Our target is the single-stranded DNA-binding protein of Enterobacterales, modelled with this sequence: MKTITGRITKTPKRIKTQTGKVMAVVTIQVETDKRTPYPLCVVGFDLLALELMLCQFGQRVSVTGSTGFHGGYQIKAAAIQHLV

We start from an antibody Fv with these two chains: VH: DVQLQESGPSLVKPSQTLSLTCSVTGDSITGNFRSWIRKFPGNRLEYMGYVMTSEDAYYNPSLKSRISITRDTSKNQYYLDLNSVTTEDTATYYCANAGFRYWGQGTLVTVSA VL: DIVLTQSPATLSVTPGNSVSLSCRASQSIETSLHWYQQKSHESPRLLIKYTSFRASGIPSRFRGRGRGTRFRLSINSVETEDFGMYFCQQTQSLPFTFGGGTKLEIK

Co-folded model of the target and the binder:
């Protein structure tokens, strides 16, 4: 589990799954201290998908999740918090 | 401030349709998942389902297609319809937002002949 | 459906003492567990989301932990306002499900 902070750069999209699960994705630009900021896809299921659908462009968020999902360019969210 | 309030009849006869309204103030229902939850006598809670759009709703399979959740964005309201009720549908009904941070006060609906 | 089993059913405590409430899931829900307090004639009040994050305005004496199938809610130095029902909820899979509750009462 890792916690990552970033700003929403692509608003949420609901994704149709073959199993019918509620799934959503957003893209954040990850905030780093001394590195170039980079994009990260945040994936959520069920309640997390519902919460991701509330995200707005430019909003600062803290995402906790697992980063090994689908080749390492995504984080499967386990929690999200909206920051100021 | 965000507030939710349930309204509707407190007494419904068996076989009728239970119809409730959730009125939302302080927040727009557009683009949000909106839920109904009920609490039976004996403290058992059941998640009934949600609505987001007319084409994006979820219903608990335990309700066997008796349930419909709809919304009216112009009134900032969403609705629960539960068909063919029995005494087993007697419960306190709550509406809640997607994050379950805000709940209505709850309305007790009794199903009795 | 994912079944949540709460224990004990009733927990008697003298104010000022600390308690711990248990919630067990029938399968792994990772950290997708919320905790609620419900007092008589009130709606549920969200205490903890995602196992360990306090909801806005919740006192720091409420703390959650767990992972997988076993979860606990701790209340340090119970206050008289804390008496009532406590429910856990899994939020990993639809339909979301709730535990049967733990009643916290004065000893």
């Amino acid at each position: 589990m890792k916690t990552i902070t970033g700003r929403i750069t692509k608003t949420p999209k609901r994704i149709k799954t073959q199993t019918g699960k509620v799934m959503a994705v957003v893209t954040i630009q990850v905030e780093t201290d001394k590195r170039t900021p980079y994009p990260l896809c945040v994936v959520g299921f069920d309640l997390l998908a519902l919460e991701l659908m509330l995200c707005q462009f430019g909003q600062r968020v803290s995402v906790t999740g697992s980063t090994g999902f689908h080749g390492g360019y995504q984080i499967k969210a386990a929690a999200i918090q909206h920051l100021v | 401030d965000v507030q939710l309030q349930e309204s509707g009849p407190s007494l419904v006869k068996p076989s009728q349709t239970l119809s409730l309204t959730c009125s939302v103030t302080g927040d727009s229902i557009t683009g949000n998942f909106r839920s109904w939850i009920r609490k039976f006598p004996g403290n058992r809670l059941e998640y009934m389902g949600y609505v987001m759009t007319s084409e994006d709703a979820y219903y608990n399979p335990s309700l066997k297609s008796r349930i419909s959740i709809t919304r009216d964005t112009s009134k900032n309201q969403y609705y629960l319809d539960l068909n063919s009720v029995t005494t087993e549908d007697t419960a306190t009904y709550y509406c809640a937002n997607a994050g379950f941070r805000y709940w209505g006060q709850g309305t007790l609906v009794t199903v009795s002949a | 459906d994912i079944v949540l089993t709460q224990s004990p059913a009733t927990l008697s405590v003298t104010p000022g003492n600390s308690v711990s409430l248990s919630c067990r899931a029938s399968q792994s829900i990772e950290t997708s567990l919320h905790w609620y307090q419900q007092k008589s004639h009130e709606s549920p009040r969200l205490l903890i989301k995602y196992t360990s994050f306090r909801a806005s305005g919740i006192p720091s004496r409420f703390r959650g932990r767990g992972r997988g199938t076993r979860f606990r809610l701790s209340i340090n130095s119970v206050e008289t306002e804390d008496f009532g029902m406590y429910f856990c909820q899994q939020t990993q899979s639809l339909p979301f499900t709730f535990g049967g509750g733990t009643k916290l009462e004065i000893k």

The site centres on a helical stretch of the target that displays L47, L48, L50, M53 and L54. Among and around these hydrophobic side chains lie charged ones, including R14, K21, D46, E51 and K76. The starting antibody covers the patch largely with aromatic residues and forms salt bridges from VH D56 to target R14 and from VL E30 to target K76.

Antibody residues carry the label VH or VL, unlabelled residues belong to the target, and numbering runs sequentially along each chain. Every structure and effect here is a computed prediction, and none has been confirmed by experiment. Each variant is built on and compared with the best design so far, which we call the working design.

What happens if we change A to V at position 98 of VH, in CDR-H3? Predicted affinity increases greatly. The alanine has no steady contact with the target, whereas valine rests against L50, and VH F33 also picks up L54. The two extra methyl groups probably fill space beside the hydrophobic patch. This variant becomes the working design.

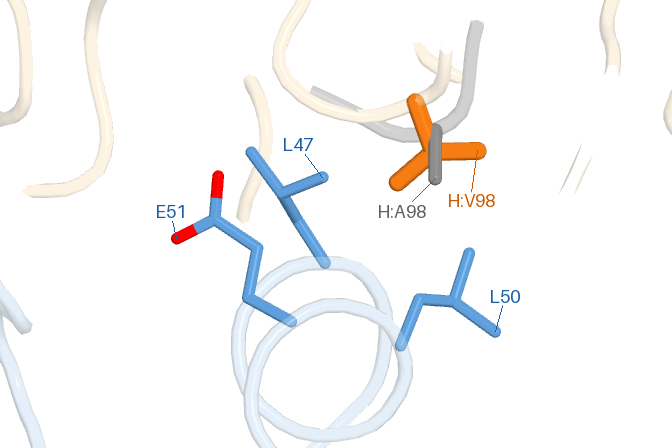
A to V at VH 98 near target L47, L50 and E51, with the old side chain gray, the new one orange and target residues blue. Only one of the repeated predictions is pictured each time, with dashes for its possible hydrogen bonds; the discussion ignores those that don't recur across predictions.

How does the design respond to F to M at VH position 33, in CDR-H1, together with L to M at VL position 94, in CDR-L3? The predicted loss is large. The phenylalanine spans L50, M53 and L54, but its replacement holds only L50, although VH V98 now reaches L54. VL M94 merely grazes D46 and L50, without the leucine's backbone hydrogen bond to D46. Either mutation could be responsible, and we keep neither.

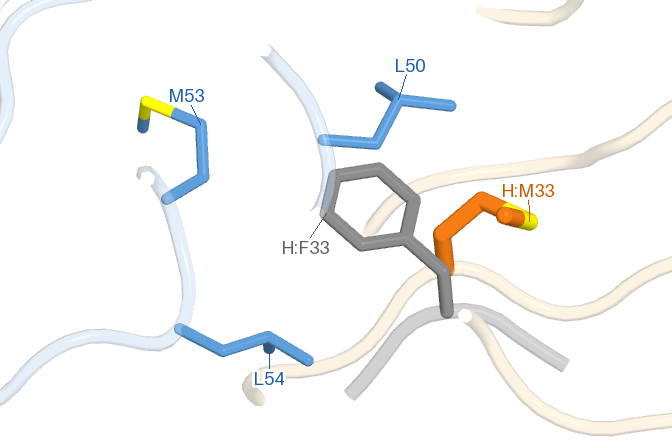
F to M at VH 33, with target L50, M53 and L54.

And L to M at VL position 94 on its own? Predicted affinity is essentially unchanged, so the leucine stays. Here methionine trades the contacts with D46 for packing against V22 and L50. This suggests that the previous loss comes mainly from VH 33, or from the pairing, since a flexible chain there covers less of the helix than a broad ring.

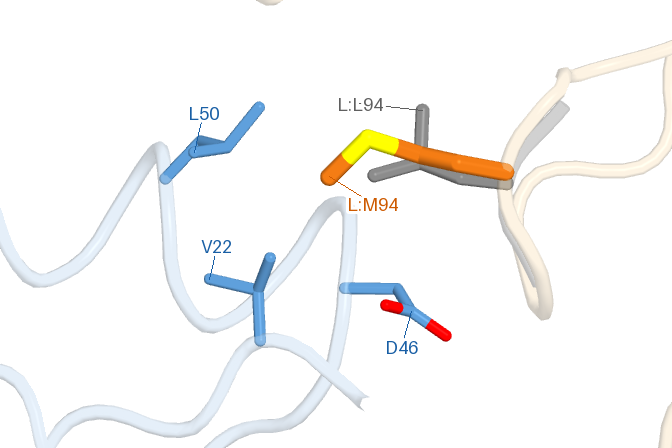
L to M at VL 94, with target V22, D46 and L50.

What about G to N at VH position 31, in CDR-H1? The modelled interaction is about as strong as before. Both residues only brush L54, so the added amide finds little to do. VH V98 gains a contact with L54 to no evident benefit, and the working design remains as it is.

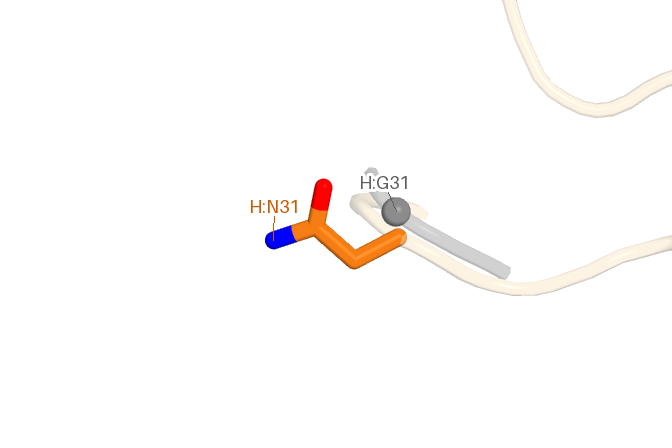
G to N at VH 31, with no target residue near enough to be drawn.

Where do we end up with F to Y at VH position 33 and E to D at VH position 55, in CDR-H2? There is no appreciable predicted gain or loss. Tyrosine keeps L50 and M53 and adds a hydrogen bond to R14, but gives up L54, while VL L94 loses its backbone bond to D46. These changes may cancel. Neither acid at VH 55 steadily touches the target, and the pair is set aside.

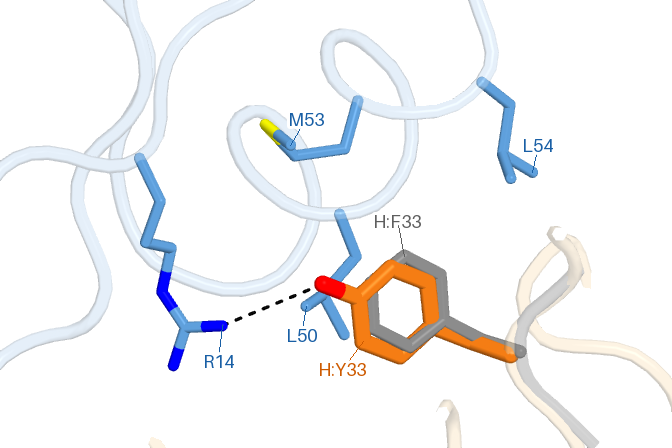
F to Y at VH 33, with target R14, L50, M53 and L54.

What follows from F to R at VH position 33, V to N at VH position 98 and F to H at VL position 53, in CDR-L2? Predicted affinity decreases sharply. The original VH residues both lie against L50, and VL F53 against A79. The variant cannot be placed reliably on the target, so its contacts are unknown. Polar and charged groups plausibly suit these nonpolar partners poorly, but we cannot apportion the blame, and all three are dropped.

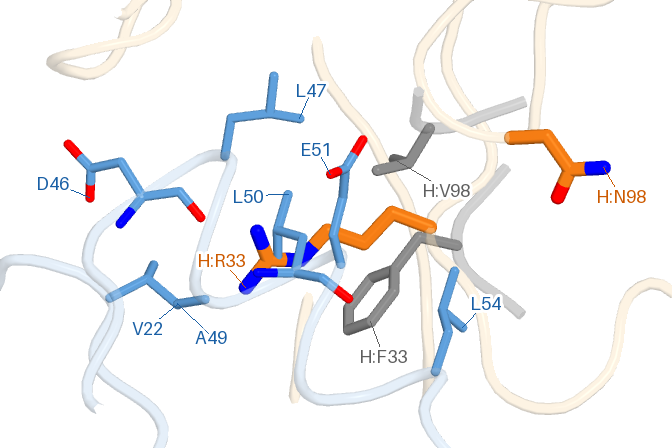
F to R at VH 33 and V to N at VH 98, overlaid on the earlier design's pose near target L47, L50, E51 and L54.

Turning to CDR-L3, what do T to S at VL position 91 and F to S at VL position 96 do? The modelled interaction gets much weaker. In the working design, which we retain, both residues press against L47, and VL F96 also meets D46. Two small serines would probably leave that leucine poorly covered, though the variant's binding position is too uncertain to show this.

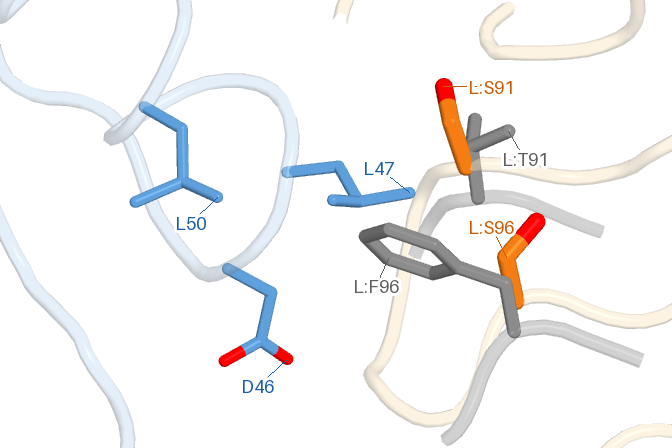
T to S at VL 91 and F to S at VL 96, with target D46, L47 and L50.

What if we combine G to N at VH position 31, F to Y at VH position 33 and Q to N at VL position 92? Predicted affinity increases, and all three enter the working design. VH Y33 hydrogen-bonds to R14 while covering L50, M53 and L54. VL N92 makes a backbone hydrogen bond to K21, which the glutamine hardly reaches. VH N31 still only skims L54, VH N32 loses its packing there, and VL L94 loses its bond to D46. Both VH mutations appear in earlier neutral variants, which hints at VL 92 or the combination, but nothing isolates the cause.

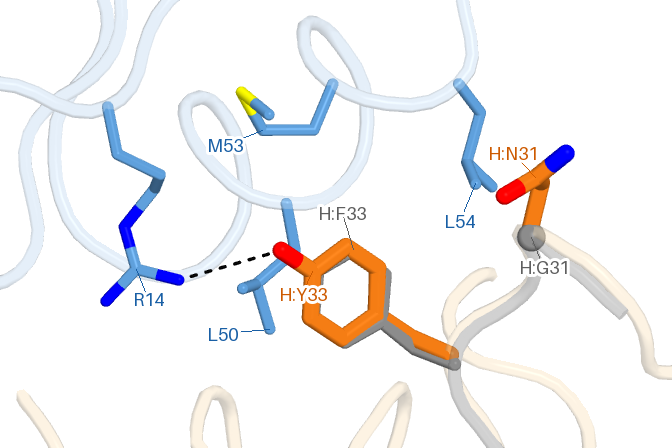
F to Y at VH 33 and G to N at VH 31, with target R14, L50, M53 and L54.

How does T to W at VL position 91 fare? It brings a large predicted loss and is discarded. Tryptophan touches L47 just as threonine does, but VH F100 loses that same leucine, and a hydrogen bond from VL S93 to K21 disappears. The bulky indole seems to crowd its neighbours out of their contacts.

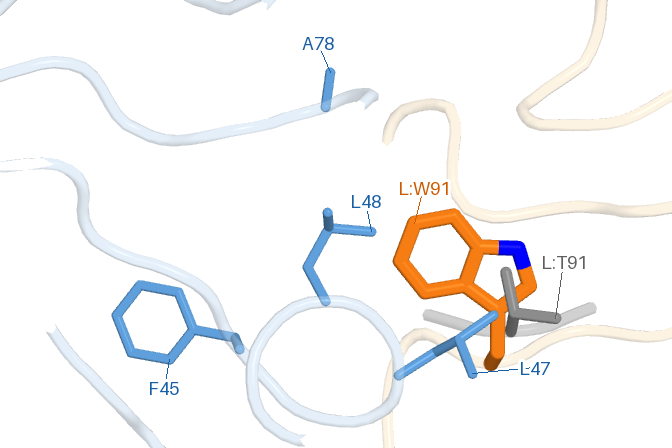
T to W at VL 91, with target F45, L47, L48 and A78.

In the same loop, what comes of S to L at VL position 93 with F to M at VL position 96? The modelled interaction gets far weaker, so neither is kept. Leucine has no hydroxyl to replace the serine's bond to K21, and methionine holds L47 but lacks the ring's contact with D46. A new hydrogen bond from VH Y50 to R14 apparently fails to compensate.

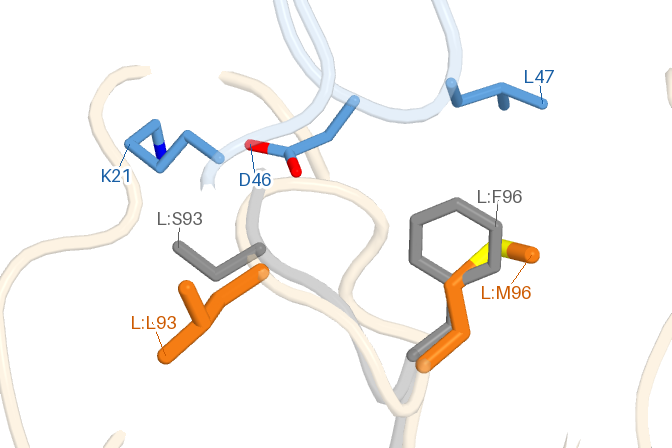
S to L at VL 93 and F to M at VL 96, with target K21, D46 and L47.

What would you expect from N to L at VH position 31 and T to F at VL position 91? Predicted affinity decreases, and the working design stands. VH 31 remains at the fringe of L54. The phenylalanine reaches L48 as well as L47, and VL Y50 gains a hydrogen bond to the backbone of I80. However, VL S93 lets go of K21, and VL L94 of V22. As with tryptophan, a ring at VL 91 may disturb the rest of the loop.

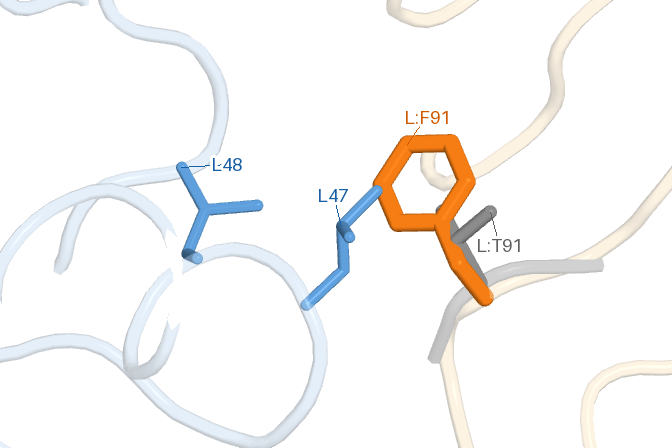
T to F at VL 91, with target L47 and L48.

Back on VH, what is the effect of N to E at position 31, N to Y at position 32 and D to Q at position 56? We see a steep predicted loss and adopt none of them. The tyrosine gains packing against M53 and L54, while the glutamate finds no steady partner. In CDR-H2, glutamine reduces the salt bridge with R14 to a hydrogen bond. Losing that charge pair is a plausible cause, although it is not tested alone.

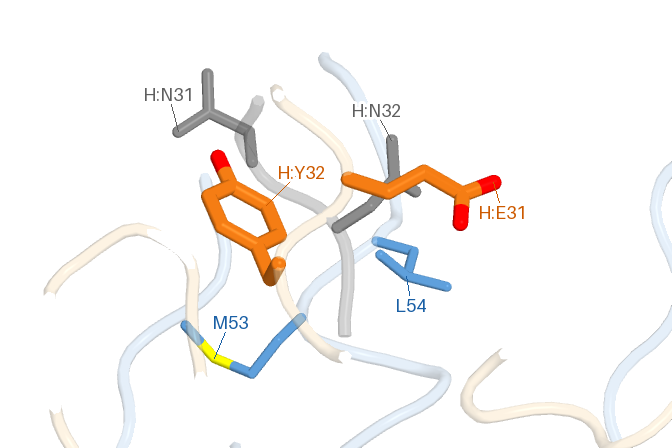
N to E at VH 31 and N to Y at VH 32, with target M53 and L54.

How about D to G at VH position 56, F to W at VH position 100 and F to Y at VL position 96? Predicted affinity decreases greatly, and the variant is dropped. Glycine abandons R14, tryptophan keeps the contact with L47, and tyrosine sits only loosely against D46, L47 and L50. Salt bridges form from VH E55 to R14 and from VL K49 to E51, but VL contacts with Q81, K21 and V22 vanish. The new charge pairs seem unable to offset such widespread loosening.

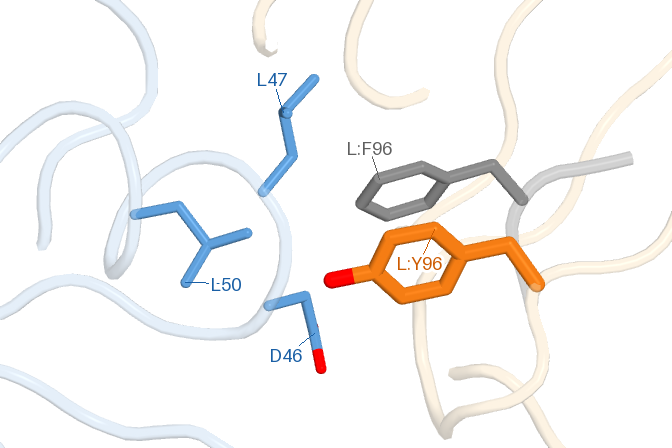
F to Y at VL 96, with target D46, L47 and L50.

What do we get from N to H at position 32, V to F at position 98 and F to Y at position 100, all in VH? The modelled interaction gets much weaker. Locally, each residue gains something: histidine settles against L54, phenylalanine spans L47, L50 and L54, and tyrosine adds a hydrogen bond to E51. Yet VL N92 and VL S93 both lose their bonds to K21. Extra bulk on one chain may shift the other away from its partner, and none of these mutations goes forward.

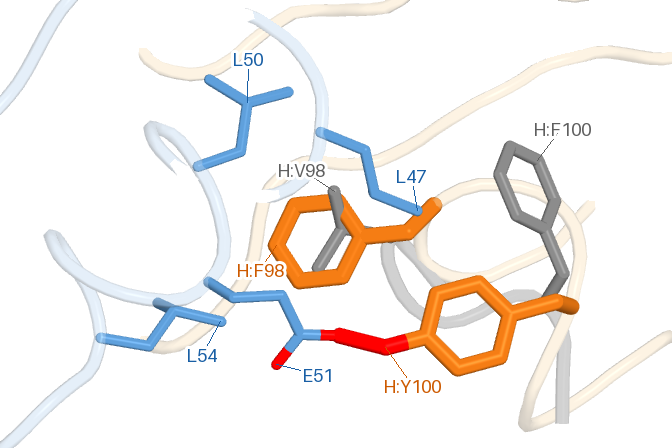
V to F at VH 98 and F to Y at VH 100, with target L47, L50, E51 and L54.

And G to L at VH position 99, in CDR-H3? Predicted affinity hardly moves, so we retain glycine. Leucine lies against E51, which glycine scarcely meets, but a hydrocarbon beside a charged side chain probably earns little.

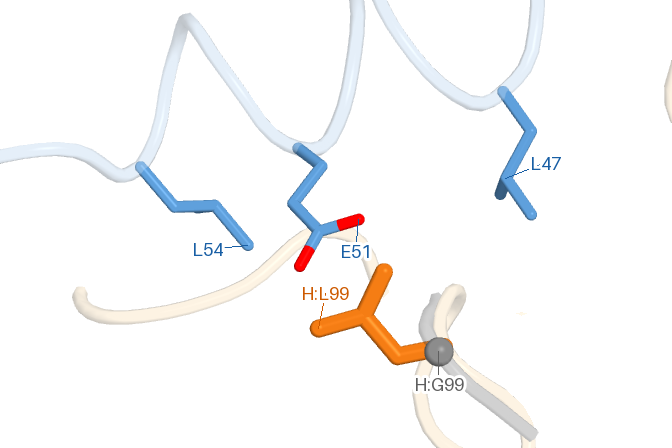
G to L at VH 99, with target L47, E51 and L54.

What results from N to D at VH position 32 and S to A at VH position 54, in CDR-H2? The modelled interaction gets stronger, and both join the working design. The contacts do not explain why: VH 32 only grazes target L54 before and after, and neither residue at VH 54 has a steady partner on the target.

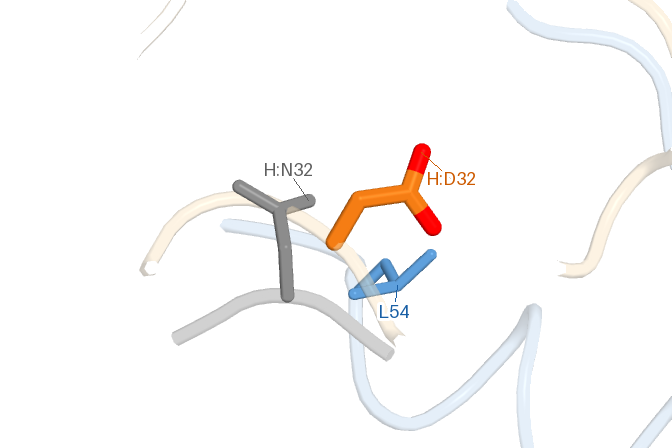
N to D at VH 32, with target L54.

How do F to L at VH position 100, T to N at VL position 91 and N to R at VL position 92 play out? They produce a large predicted loss and are not kept. VL N91 still meets L47, but VH 100 and VL H34 both lose it. The arginine gives up the backbone bond to K21 and brings positive charge close to K21 and K76, while the bond from VL S93 to K21 also goes. Repulsion and thinner packing probably both contribute.

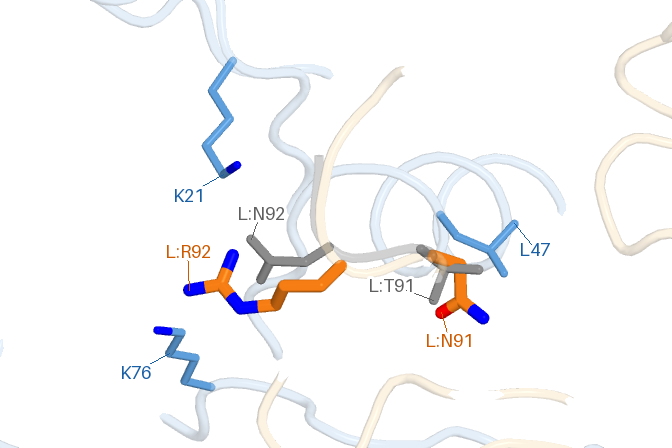
N to R at VL 92 and T to N at VL 91, with target K21, L47 and K76.

The best design overall carries VH N31, VH D32, VH Y33, VH A54, VH V98 and VL N92. It shows a large predicted gain over the start, with a confidently modelled interface, and reads: VH: DVQLQESGPSLVKPSQTLSLTCSVTGDSITNDYRSWIRKFPGNRLEYMGYVMTAEDAYYNPSLKSRISITRDTSKNQYYLDLNSVTTEDTATYYCANVGFRYWGQGTLVTVSA VL: DIVLTQSPATLSVTPGNSVSLSCRASQSIETSLHWYQQKSHESPRLLIKYTSFRASGIPSRFRGRGRGTRFRLSINSVETEDFGMYFCQQTNSLPFTFGGGTKLEIK

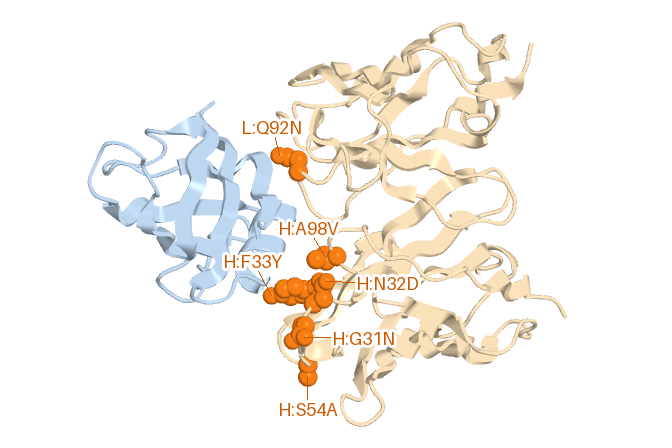
The whole final complex, with the target pale blue, the antibody pale orange and side chains that differ from the start as orange spheres.

So what does this target want from a binder? The predictions favor closely fitted, largely hydrophobic cover for its helical leucines. VH F100, VL H34, VL T91 and VL F96 surround L47, while VH Y50 and an aromatic ring at VH 33 cover L50, the latter extending to M53 and L54. Valine at VH 98, the clearest single predicted gain, ends up touching both L47 and L50. VL Y50 and VL F53 continue the aromatic cover over L48, A79 and Q81.

Around that core, the predictions favor polar partners: an acid at VH 56 and tyrosine at VH 33 for R14, and hydrogen bonds from VL N92 and VL S93 for K21. VL E30 pairs with K76, though no variant tests it. They disfavor large rings at VL 91 and, on the less direct evidence of combined mutations, replacing VL F96 or VH F100, making the core more polar, or placing positive charge near the two lysines. An added contact offers little predicted benefit when it costs the contacts already in place.